Student: How does an antibody grip a site where arginines and a lysine lie among acidic and hydrophobic side chains? The target is mAFB alternative, from Neisseria, possibly just one domain of it.

Target sequence: MSLTVDGEMAGGNRPPKSITSNSKADASTQPSLQAQLIGEQISSGHAYNKHVIRQQEFTDLNINSPADFARHIENIVSHPTNMKELPRGRTAYWDDKTGTIVIRDKNSDDGGTAFRPTSGKKYYDDL

Starting antibody Fv: VH: QVQLVESGGGLVKPGGSLRLSCVSSGFLIDNHDMSWVRQAPGGGLEWVANIFLGLDYKYYVDSVKGRFTSSRDNTKNSLFLQLNSLRAEDTGIYYCTRTANGIDNWGQGTLVTVSS VL: DVVLTQSPLSLPVILGQPASISCRSSQSLVTSSGVTWLNWFQQRPGQSPRRLIYKLSERSSGVPERFSGSGSGTDFTLEISRVEAEDVGIYYCMQTKTTPDTFGQGTKVEIK

Modelled complex:
Amino acid sequence: MSLTVDGEMAGGNRPPKSITSNSKADASTQPSLQAQLIGEQISSGHAYNKHVIRQQEFTDLNINSPADFARHIENIVSHPTNMKELPRGRTAYWDDKTGTIVIRDKNSDDGGTAFRPTSGKKYYDDL
Amino acid sequence: QVQLVESGGGLVKPGGSLRLSCVSSGFLIDNHDMSWVRQAPGGGLEWVANIFLGLDYKYYVDSVKGRFTSSRDNTKNSLFLQLNSLRAEDTGIYYCTRTANGIDNWGQGTLVTVSS
Amino acid sequence: DVVLTQSPLSLPVILGQPASISCRSSQSLVTSSGVTWLNWFQQRPGQSPRRLIYKLSERSSGVPERFSGSGSGTDFTLEISRVEAEDVGIYYCMQTKTTPDTFGQGTKVEIK
Repeated sequence: MSLTVDGEMAGGNRPPKSITSNSKADASTQPSLQAQLIGEQISSGHAYNKHVIRQQEFTDLNINSPADFARHIENIVSHPTNMKELPRGRTAYWDDKTGTIVIRDKNSDDGGTAFRPTSGKKYYDDL
Repeated sequence: QVQLVESGGGLVKPGGSLRLSCVSSGFLIDNHDMSWVRQAPGGGLEWVANIFLGLDYKYYVDSVKGRFTSSRDNTKNSLFLQLNSLRAEDTGIYYCTRTANGIDNWGQGTLVTVSS
Repeated sequence: DVVLTQSPLSLPVILGQPASISCRSSQSLVTSSGVTWLNWFQQRPGQSPRRLIYKLSERSSGVPERFSGSGSGTDFTLEISRVEAEDVGIYYCMQTKTTPDTFGQGTKVEIK
């Protein structure tokens, strides 16, 4: 059941290859595939360069490539500690274990963001 | 206490420019969804521009696209709106707003008057 | 864009009596998970707006219990159970389901 996650259509932004190559019989994308597509889209957008490379937020987790970051996001979207809807069709996913938030934004060109807020869970609670 | 304080409004001729500022306190602006809302002289409210949290991604309503530019400076905990090519219909009070389940905090507003 | 239509646009009220304001949306504001993204704001004379109600019926912190919100996916009501003098001002509904956020035209509440 993937009704809570709208990966490819609503965002208007599809990752160049991996999502489109998976198109056969995908009228309703399964939840695990949706999490993978979310991870790939966000990791190929601004969040990798900003939060992994420039801000060095994920060095302790051995996240050193877009693929590593995509898997991290996919794991969180698949098994969040908490999740909630945000205004304008966005979704927040929080992971207590790593202090990571994922924001899926289907209106964004790159699908959203993921980072580790310095205020921790309070950031998620205040959304 | 969450506070949002706008400044930079004023009287300007059509075609002119203004730069609005919003200084926030009580929260980190980079951690929140922020927007600009304007109120026309008749009272109508219009959501004008947004900076989505964590993304530095911006949205503008069609009536201001290409003329208005929103930005933030995290070192000053400040949000900015550059108003260019101003028109009479841009006259109004401009509010800086924060979003938590929709707009939850408004500044006091800064008046922009566009008149010949 | 989602159009919100408020009625009435002017509402004279009597202190201590109930009052209600309607807001109608051109599109459903309910998400597939059942959340309704309809908010209400109050703007007292000379002040900026403040949020009263979010997600259809949730009161913001510090908002008196005399304010309540209700509705369906397209038809919404703000109720004031017993009007007080401080309730004078303009009330706006706003939708935040779909970009851009949009507002109703406002309802001016005045004491008779």

Tutor: It has to match charge and shape locally. All structures and binding effects here are computed, not measured, and may be mistaken. Numbering is sequential along each chain.

Student: The first trial changes heavy-chain Asn31 to Lys, Phe52 to Arg and Gly102 to Ser, and light-chain Ser33 to Asp. Asn31 and Ser33 hydrogen-bond to target Tyr123 and Glu85 respectively; the others only graze the target. What would you expect?

Tutor: Expect far weaker binding, likely. No reliable pose emerges, so repulsion is only a guess: Arg52 would approach target Arg88 and Arg90, and the new aspartate would face target Glu85.

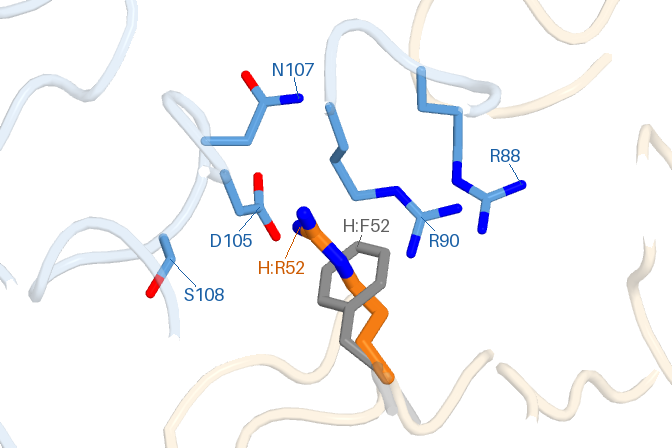
Heavy-chain Phe52 (gray) to Arg (orange), overlaid on the earlier pose, with target Arg88, Arg90 and Asp105 in blue. Each close-up shows one of several predicted models, with close polar atoms joined by dashes; the text goes by what most predictions agree on, which may be fewer bonds.

Student: Next come heavy-chain Asn31 to Tyr and Gly54 to Asp. Their backbones hydrogen-bond to target Tyr123 and His46 respectively. Better, worse or tie?

Tutor: Better, as predicted, and this becomes the parent sequence. Tyr31 keeps its bond and lies against target Phe115 and Tyr123. Asp54 forms a salt bridge with target Lys50 and hydrogen-bonds to His46, His51 and Thr113, apparently filling a polar niche. Either mutation could carry the gain.

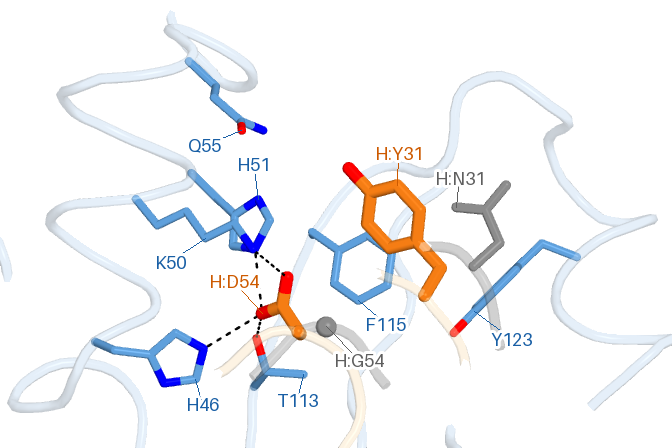
Heavy-chain Gly54 to Asp and Asn31 to Tyr, with target His46, Lys50, His51, Phe115 and Tyr123.

Student: Light-chain Trp37 covers target Glu85, Leu86 and Pro87, and light-chain Asp101 pairs with target Arg88. Do Trp37 to Lys and Asp101 to Tyr make a stronger binder?

Tutor: No, a far weaker one is predicted, with no dependable pose. Removing both a broad ring and a charge partner probably undermines the hold on this stretch.

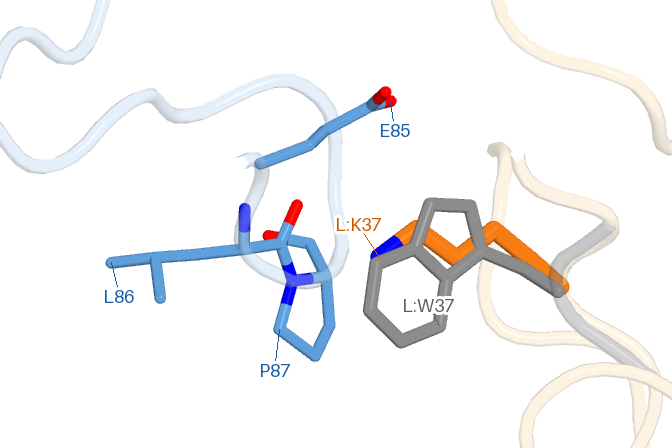
Light-chain Trp37 to Lys, overlaid on the earlier pose, with target Glu85, Leu86 and Pro87.

Student: Take heavy-chain Asp30 to Asn, Asp54 to Ala and Ala100 to Ser, with light-chain Thr98 to Glu. Both aspartates pair with target Lys50, Ala100 grazes target Asp126, and Thr98 has no lasting contact. Is that favourable?

Tutor: No, it is predicted to be unfavourable. Ser100 bonds to the backbone of target Asp126, but both salt bridges and Asp54's hydrogen bonds disappear, which likely costs more.

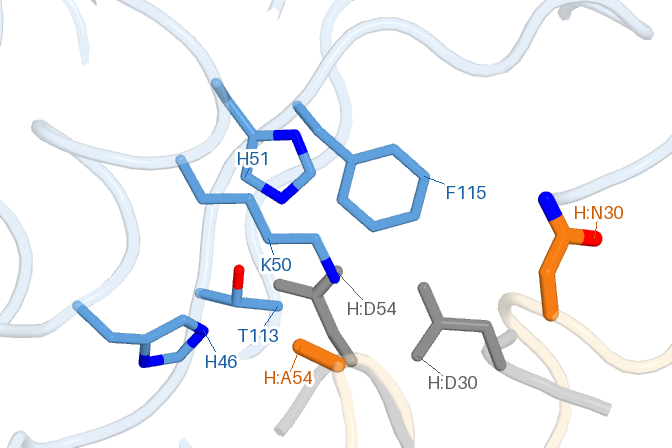
Heavy-chain Asp54 to Ala and Asp30 to Asn, with target His46, Lys50 and His51.

Student: Light-chain Thr31 hydrogen-bonds to target Glu85, and light-chain Lys97 brushes target Arg88. Do Thr31 to Ser and Lys97 to Arg reduce affinity?

Tutor: No, predicted affinity seems steady, and the parent sequence stays. Serine keeps the hydroxyl bond and arginine remains peripheral, probably explaining the tolerance.

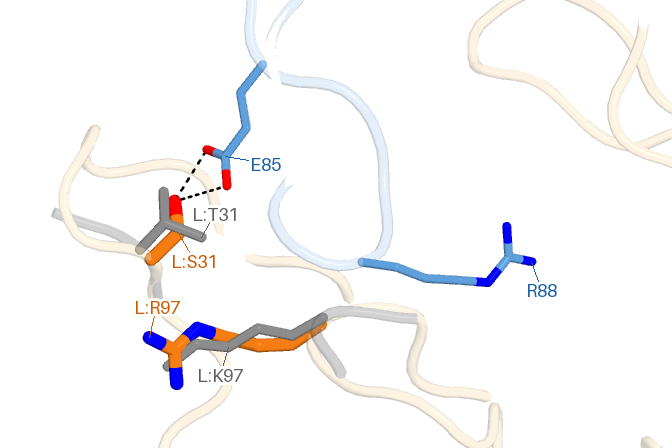
Light-chain Thr31 to Ser and Lys97 to Arg, with target Glu85 and Arg88.

Student: What would you expect from heavy-chain Asp33 to Tyr, Leu55 to Ile, Tyr57 to Met and Asn101 to Gly? Asp33 pairs with target Arg88 and Arg90, Leu55 rests on target His46, and the others touch little.

Tutor: Expect weaker binding, likely. Ile55 keeps its contact, but Tyr33 lies against the arginines without balancing their charge, plausibly the main loss.

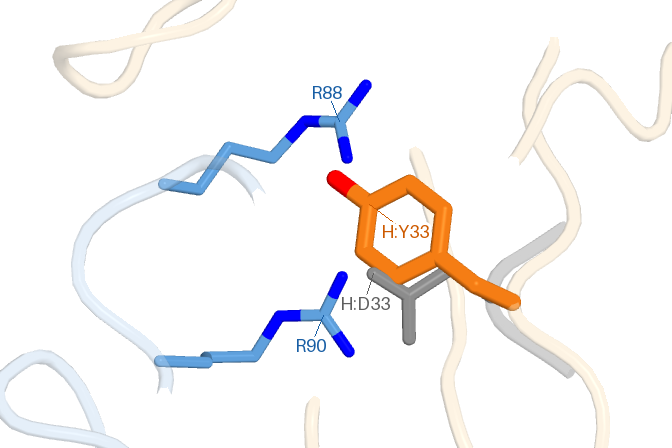
Heavy-chain Asp33 to Tyr, with target Arg88 and Arg90.

Student: Now heavy-chain Asp30 to Glu, Asp33 to Glu, Asn50 to Leu and Thr99 to Val. The aspartates make the salt bridges just described, and the other two skim target Arg88. Better, worse or tie?

Tutor: Worse, by prediction. Glu33 holds both arginines and Leu50 meets target Arg88, but Glu30 loses target Lys50. Side-chain length may matter there even when charge is conserved.

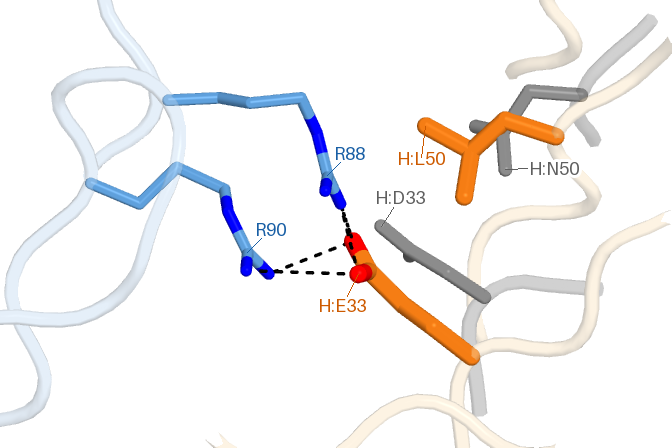
Heavy-chain Asp33 to Glu and Asn50 to Leu, with target Arg88 and Arg90.

Student: Do heavy-chain Leu28 to Asp, Leu55 to Ala, Thr99 to Asp and Ala100 to Val make a stronger binder? Leu28 has no stable contact, Leu55 meets target His46, and the last two graze target Arg88 and Asp126 respectively.

Tutor: Yes, stronger in the prediction, giving a new parent sequence. Asp99 adds a salt bridge to target Arg88 and Val100 nestles against target Leu127, both plausible contributors. Ala55 still reaches target His46, while Asp28 stays unengaged.

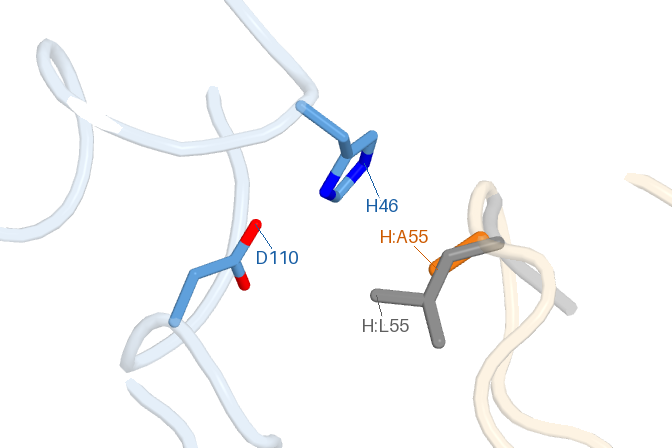
Heavy-chain Leu55 to Ala, with target His46 and Asp110.

Student: Consider heavy-chain His32 to Tyr, Phe52 to Ile and Tyr57 to Asp, with light-chain Lys97 to Leu. Phe52 contacts target Asp105 and Ser108, Tyr57 contacts target Asp109 and Asp110, and the others touch lightly. Is that favourable?

Tutor: Yes, it is predicted to be favourable, and all four join the parent sequence. Tyr32 settles against target Tyr123 and Leu127, while Ile52 and Leu97 make only glancing contact. Asp57 hydrogen-bonds to target Ser108 but sits near target Asp105 and Asp110. The new aromatic packing may outweigh that repulsion.

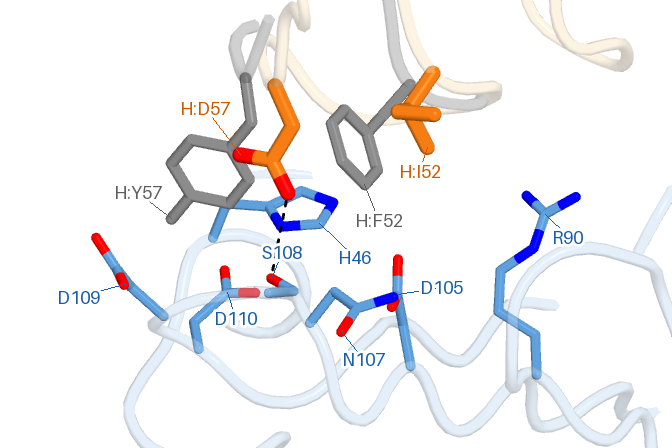
Heavy-chain Tyr57 to Asp and Phe52 to Ile, with target Arg90, Asp105, Ser108 and Asp110.

Student: Heavy-chain Ala55 now just brushes target His46, and heavy-chain Val100 rests on target Leu127. Do Ala55 to Met and Val100 to Ala reduce affinity?

Tutor: No, computed affinity seems steady, and neither is kept. Met55 gains packing against target His46 and Gly112 while Ala100 loses some, so the effects may cancel.

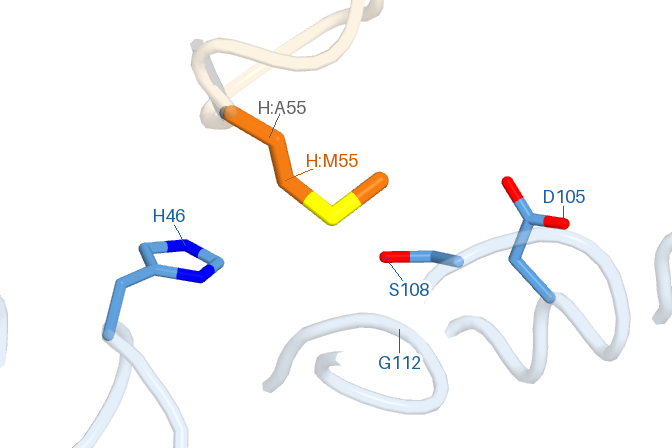
Heavy-chain Ala55 to Met, with target His46 and Gly112.

Student: What would you expect from heavy-chain Ile52 to Phe, Asp54 to Tyr and Asp99 to Val, with light-chain Thr96 to Gly? Ile52 touches little, Asp54 occupies its polar niche, and Asp99 and Thr96 both hold target Arg88.

Tutor: Expect far weaker binding, likely. The pose shifts, and although Tyr54 bonds to target Asp105, neither Phe52 nor Val99 keeps a steady contact and Gly96 retains little. Losing salt bridges to target Lys50 and Arg88 is a probable cause.

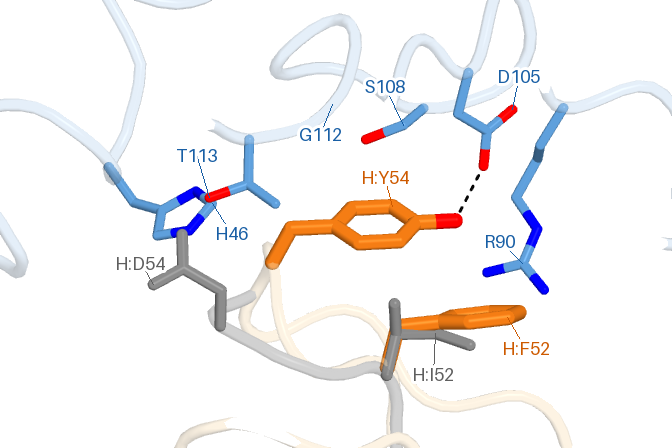
Heavy-chain Asp54 to Tyr and Ile52 to Phe, with the old binder overlaid on the new pose beside target His46, Asp105 and Thr113.

Student: Next are heavy-chain Asp33 to Glu and Asp54 to Lys, with light-chain Val35 to His and Leu97 to Asp. The aspartates make their salt bridges, Val35 contacts target Glu85, and Leu97 skims target Arg88. Better, worse or tie?

Tutor: Far worse, the prediction says. Glu33, His35 and Asp97 preserve their predecessors' contacts. Lys54 loses the side-chain bonds and brings positive charge beside target Lys50, making it the leading suspect.

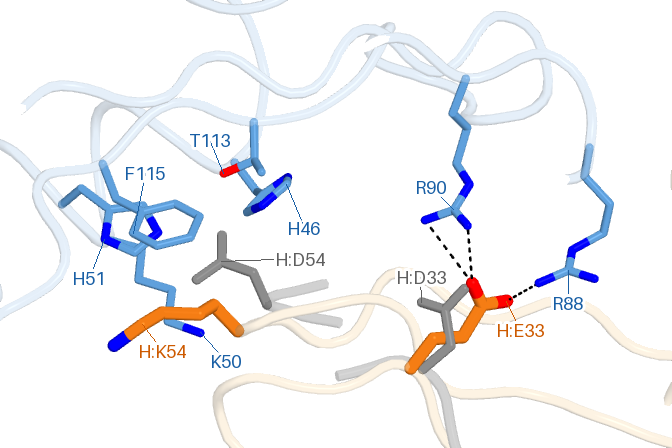
Heavy-chain Asp54 to Lys and Asp33 to Glu, with target Lys50, His51, Arg88 and Arg90.

Student: Do heavy-chain Asp54 to Leu and Asn101 to Gly make a stronger binder? Asp54 has its network around target Lys50, while Asn101 grazes target Glu85, Pro87 and Leu127.

Tutor: No, the modelled binding is far weaker. Leu54 lies against target His51 and Phe115, and Gly101 remains marginal. Leucine resembles aspartate in shape, which suggests that this niche needs the polar group.

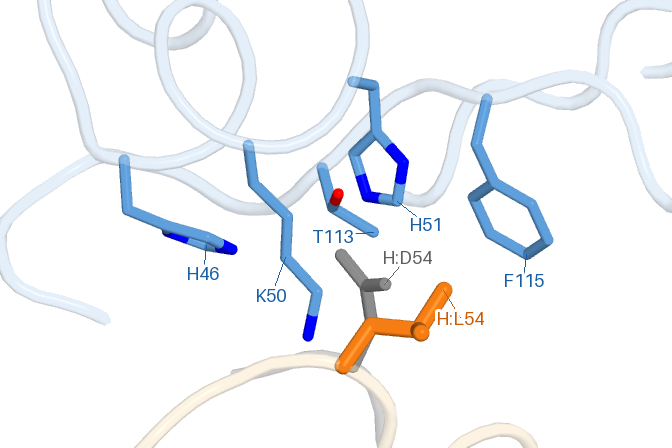
Heavy-chain Asp54 to Leu, with target Lys50, His51, Thr113 and Phe115.

Student: Heavy-chain Ala55 brushes target His46, and light-chain Thr31 bonds to target Glu85. Are Ala55 to Tyr and Thr31 to Val favourable?

Tutor: They are predicted to be neutral, so the parent sequence stands. Tyr55 packs broadly and bonds to target Asp105, while Val31 gives up its hydrogen bond. Gains and losses perhaps balance.

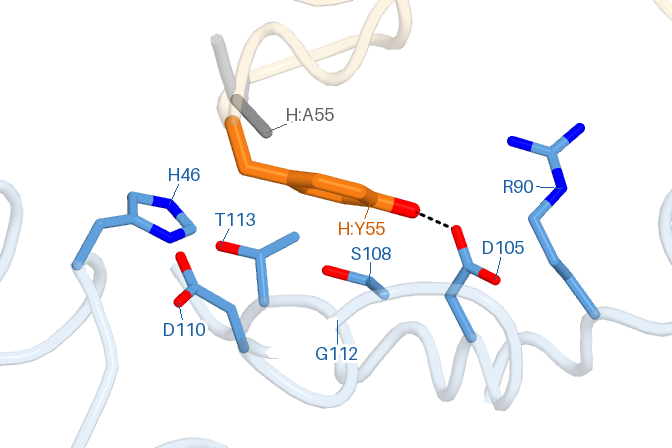
Heavy-chain Ala55 to Tyr, with target His46, Asp105, Ser108, Gly112 and Thr113.

Student: Do heavy-chain Tyr31 to Lys and Asp99 to Tyr, with light-chain Ser33 to Thr and Thr96 to Arg, reduce affinity? Tyr31 lies against target Phe115, Pro117 and Tyr123, Ser33 bonds to target Glu85, and the others hold target Arg88.

Tutor: Yes, predicted affinity seems to fall sharply, and the pose moves. Thr33 keeps its bond, but Lys31 shifts to target Thr118 and Ser119, Tyr99 loses the salt bridge, and Arg96 approaches target Arg90. Lost packing and mismatched charge probably combine.

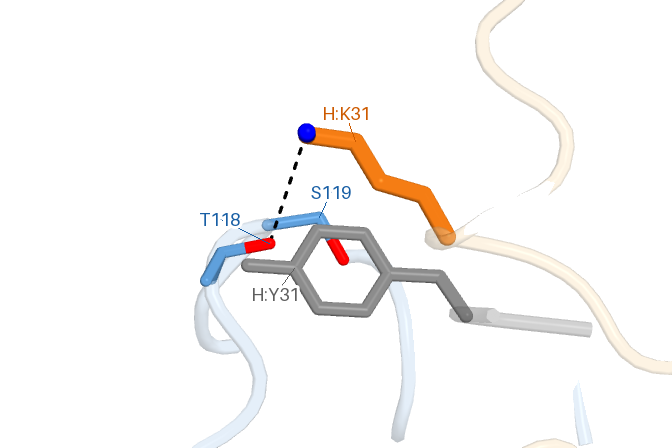
Heavy-chain Tyr31 to Lys, with the old binder overlaid on the new pose beside target Thr118 and Ser119.

Student: What would you expect from heavy-chain Asp54 to Asn and Tyr59 to Arg, with light-chain Thr96 to Arg and Thr99 to Ser? Asp54 pairs with target Lys50, and Tyr59 bonds to the backbone of target Asn107. Thr96 bonds to target Arg88, which Thr99 merely grazes.

Tutor: Expect weaker binding, likely. Arg59 and Ser99 preserve the old contacts. Asn54 still bonds to target His51 and Thr113 but lacks the salt bridge, and Arg96 sits near target Arg88 and Arg90. Either of those charge changes could be responsible.

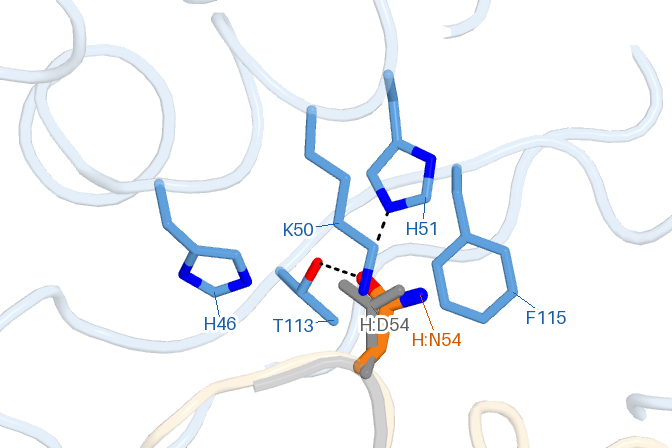
Heavy-chain Asp54 to Asn, with target His46, Lys50, His51 and Thr113.

Student: Which design comes out best overall?

Tutor: The parent sequence from the ninth trial, predicted to bind far better than the start. It carries heavy-chain Asp28, Tyr31, Tyr32, Ile52, Asp54, Ala55, Asp57, Asp99 and Val100, plus light-chain Leu97.

Final sequence: VH: QVQLVESGGGLVKPGGSLRLSCVSSGFDIDYYDMSWVRQAPGGGLEWVANIILDADDKYYVDSVKGRFTSSRDNTKNSLFLQLNSLRAEDTGIYYCTRDVNGIDNWGQGTLVTVSS VL: DVVLTQSPLSLPVILGQPASISCRSSQSLVTSSGVTWLNWFQQRPGQSPRRLIYKLSERSSGVPERFSGSGSGTDFTLEISRVEAEDVGIYYCMQTLTTPDTFGQGTKVEIK

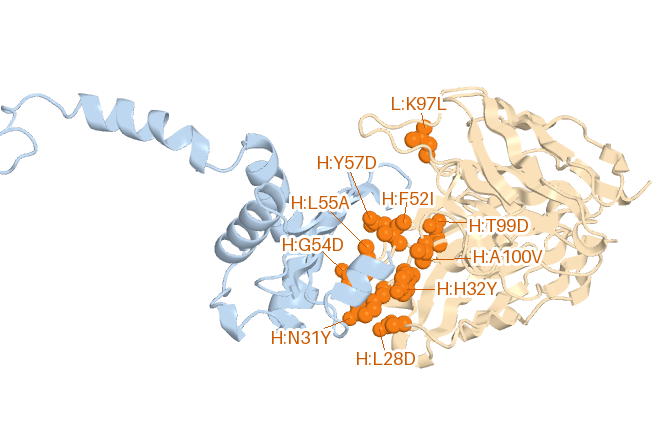
The final complex, with the target pale blue, the binder pale orange and side chains that differ from the start as orange spheres.

Student: What does this target want from a binder?

Tutor: The mutations come in groups, so individual roles are inferred. The predictions favour short acidic side chains facing the target's positive charges: heavy-chain Asp30 and Asp54 at target Lys50, heavy-chain Asp33 at target Arg88 and Arg90, and heavy-chain Asp99 and light-chain Asp101 at target Arg88.

They also favour aromatic packing, with heavy-chain Tyr31 and Tyr32 around target Tyr123 and light-chain Trp37 across target Glu85 to Pro87. Small hydroxyl side chains suit light-chain 33, facing target Glu85, and light-chain 96, facing target Arg88. Heavy-chain 55 and light-chain 31 and 97 appear tolerant.

The predictions argue against placing arginine beside the target's arginines and against removing the paired acids, above all heavy-chain Asp54, since every variant that replaces it is expected to bind more weakly.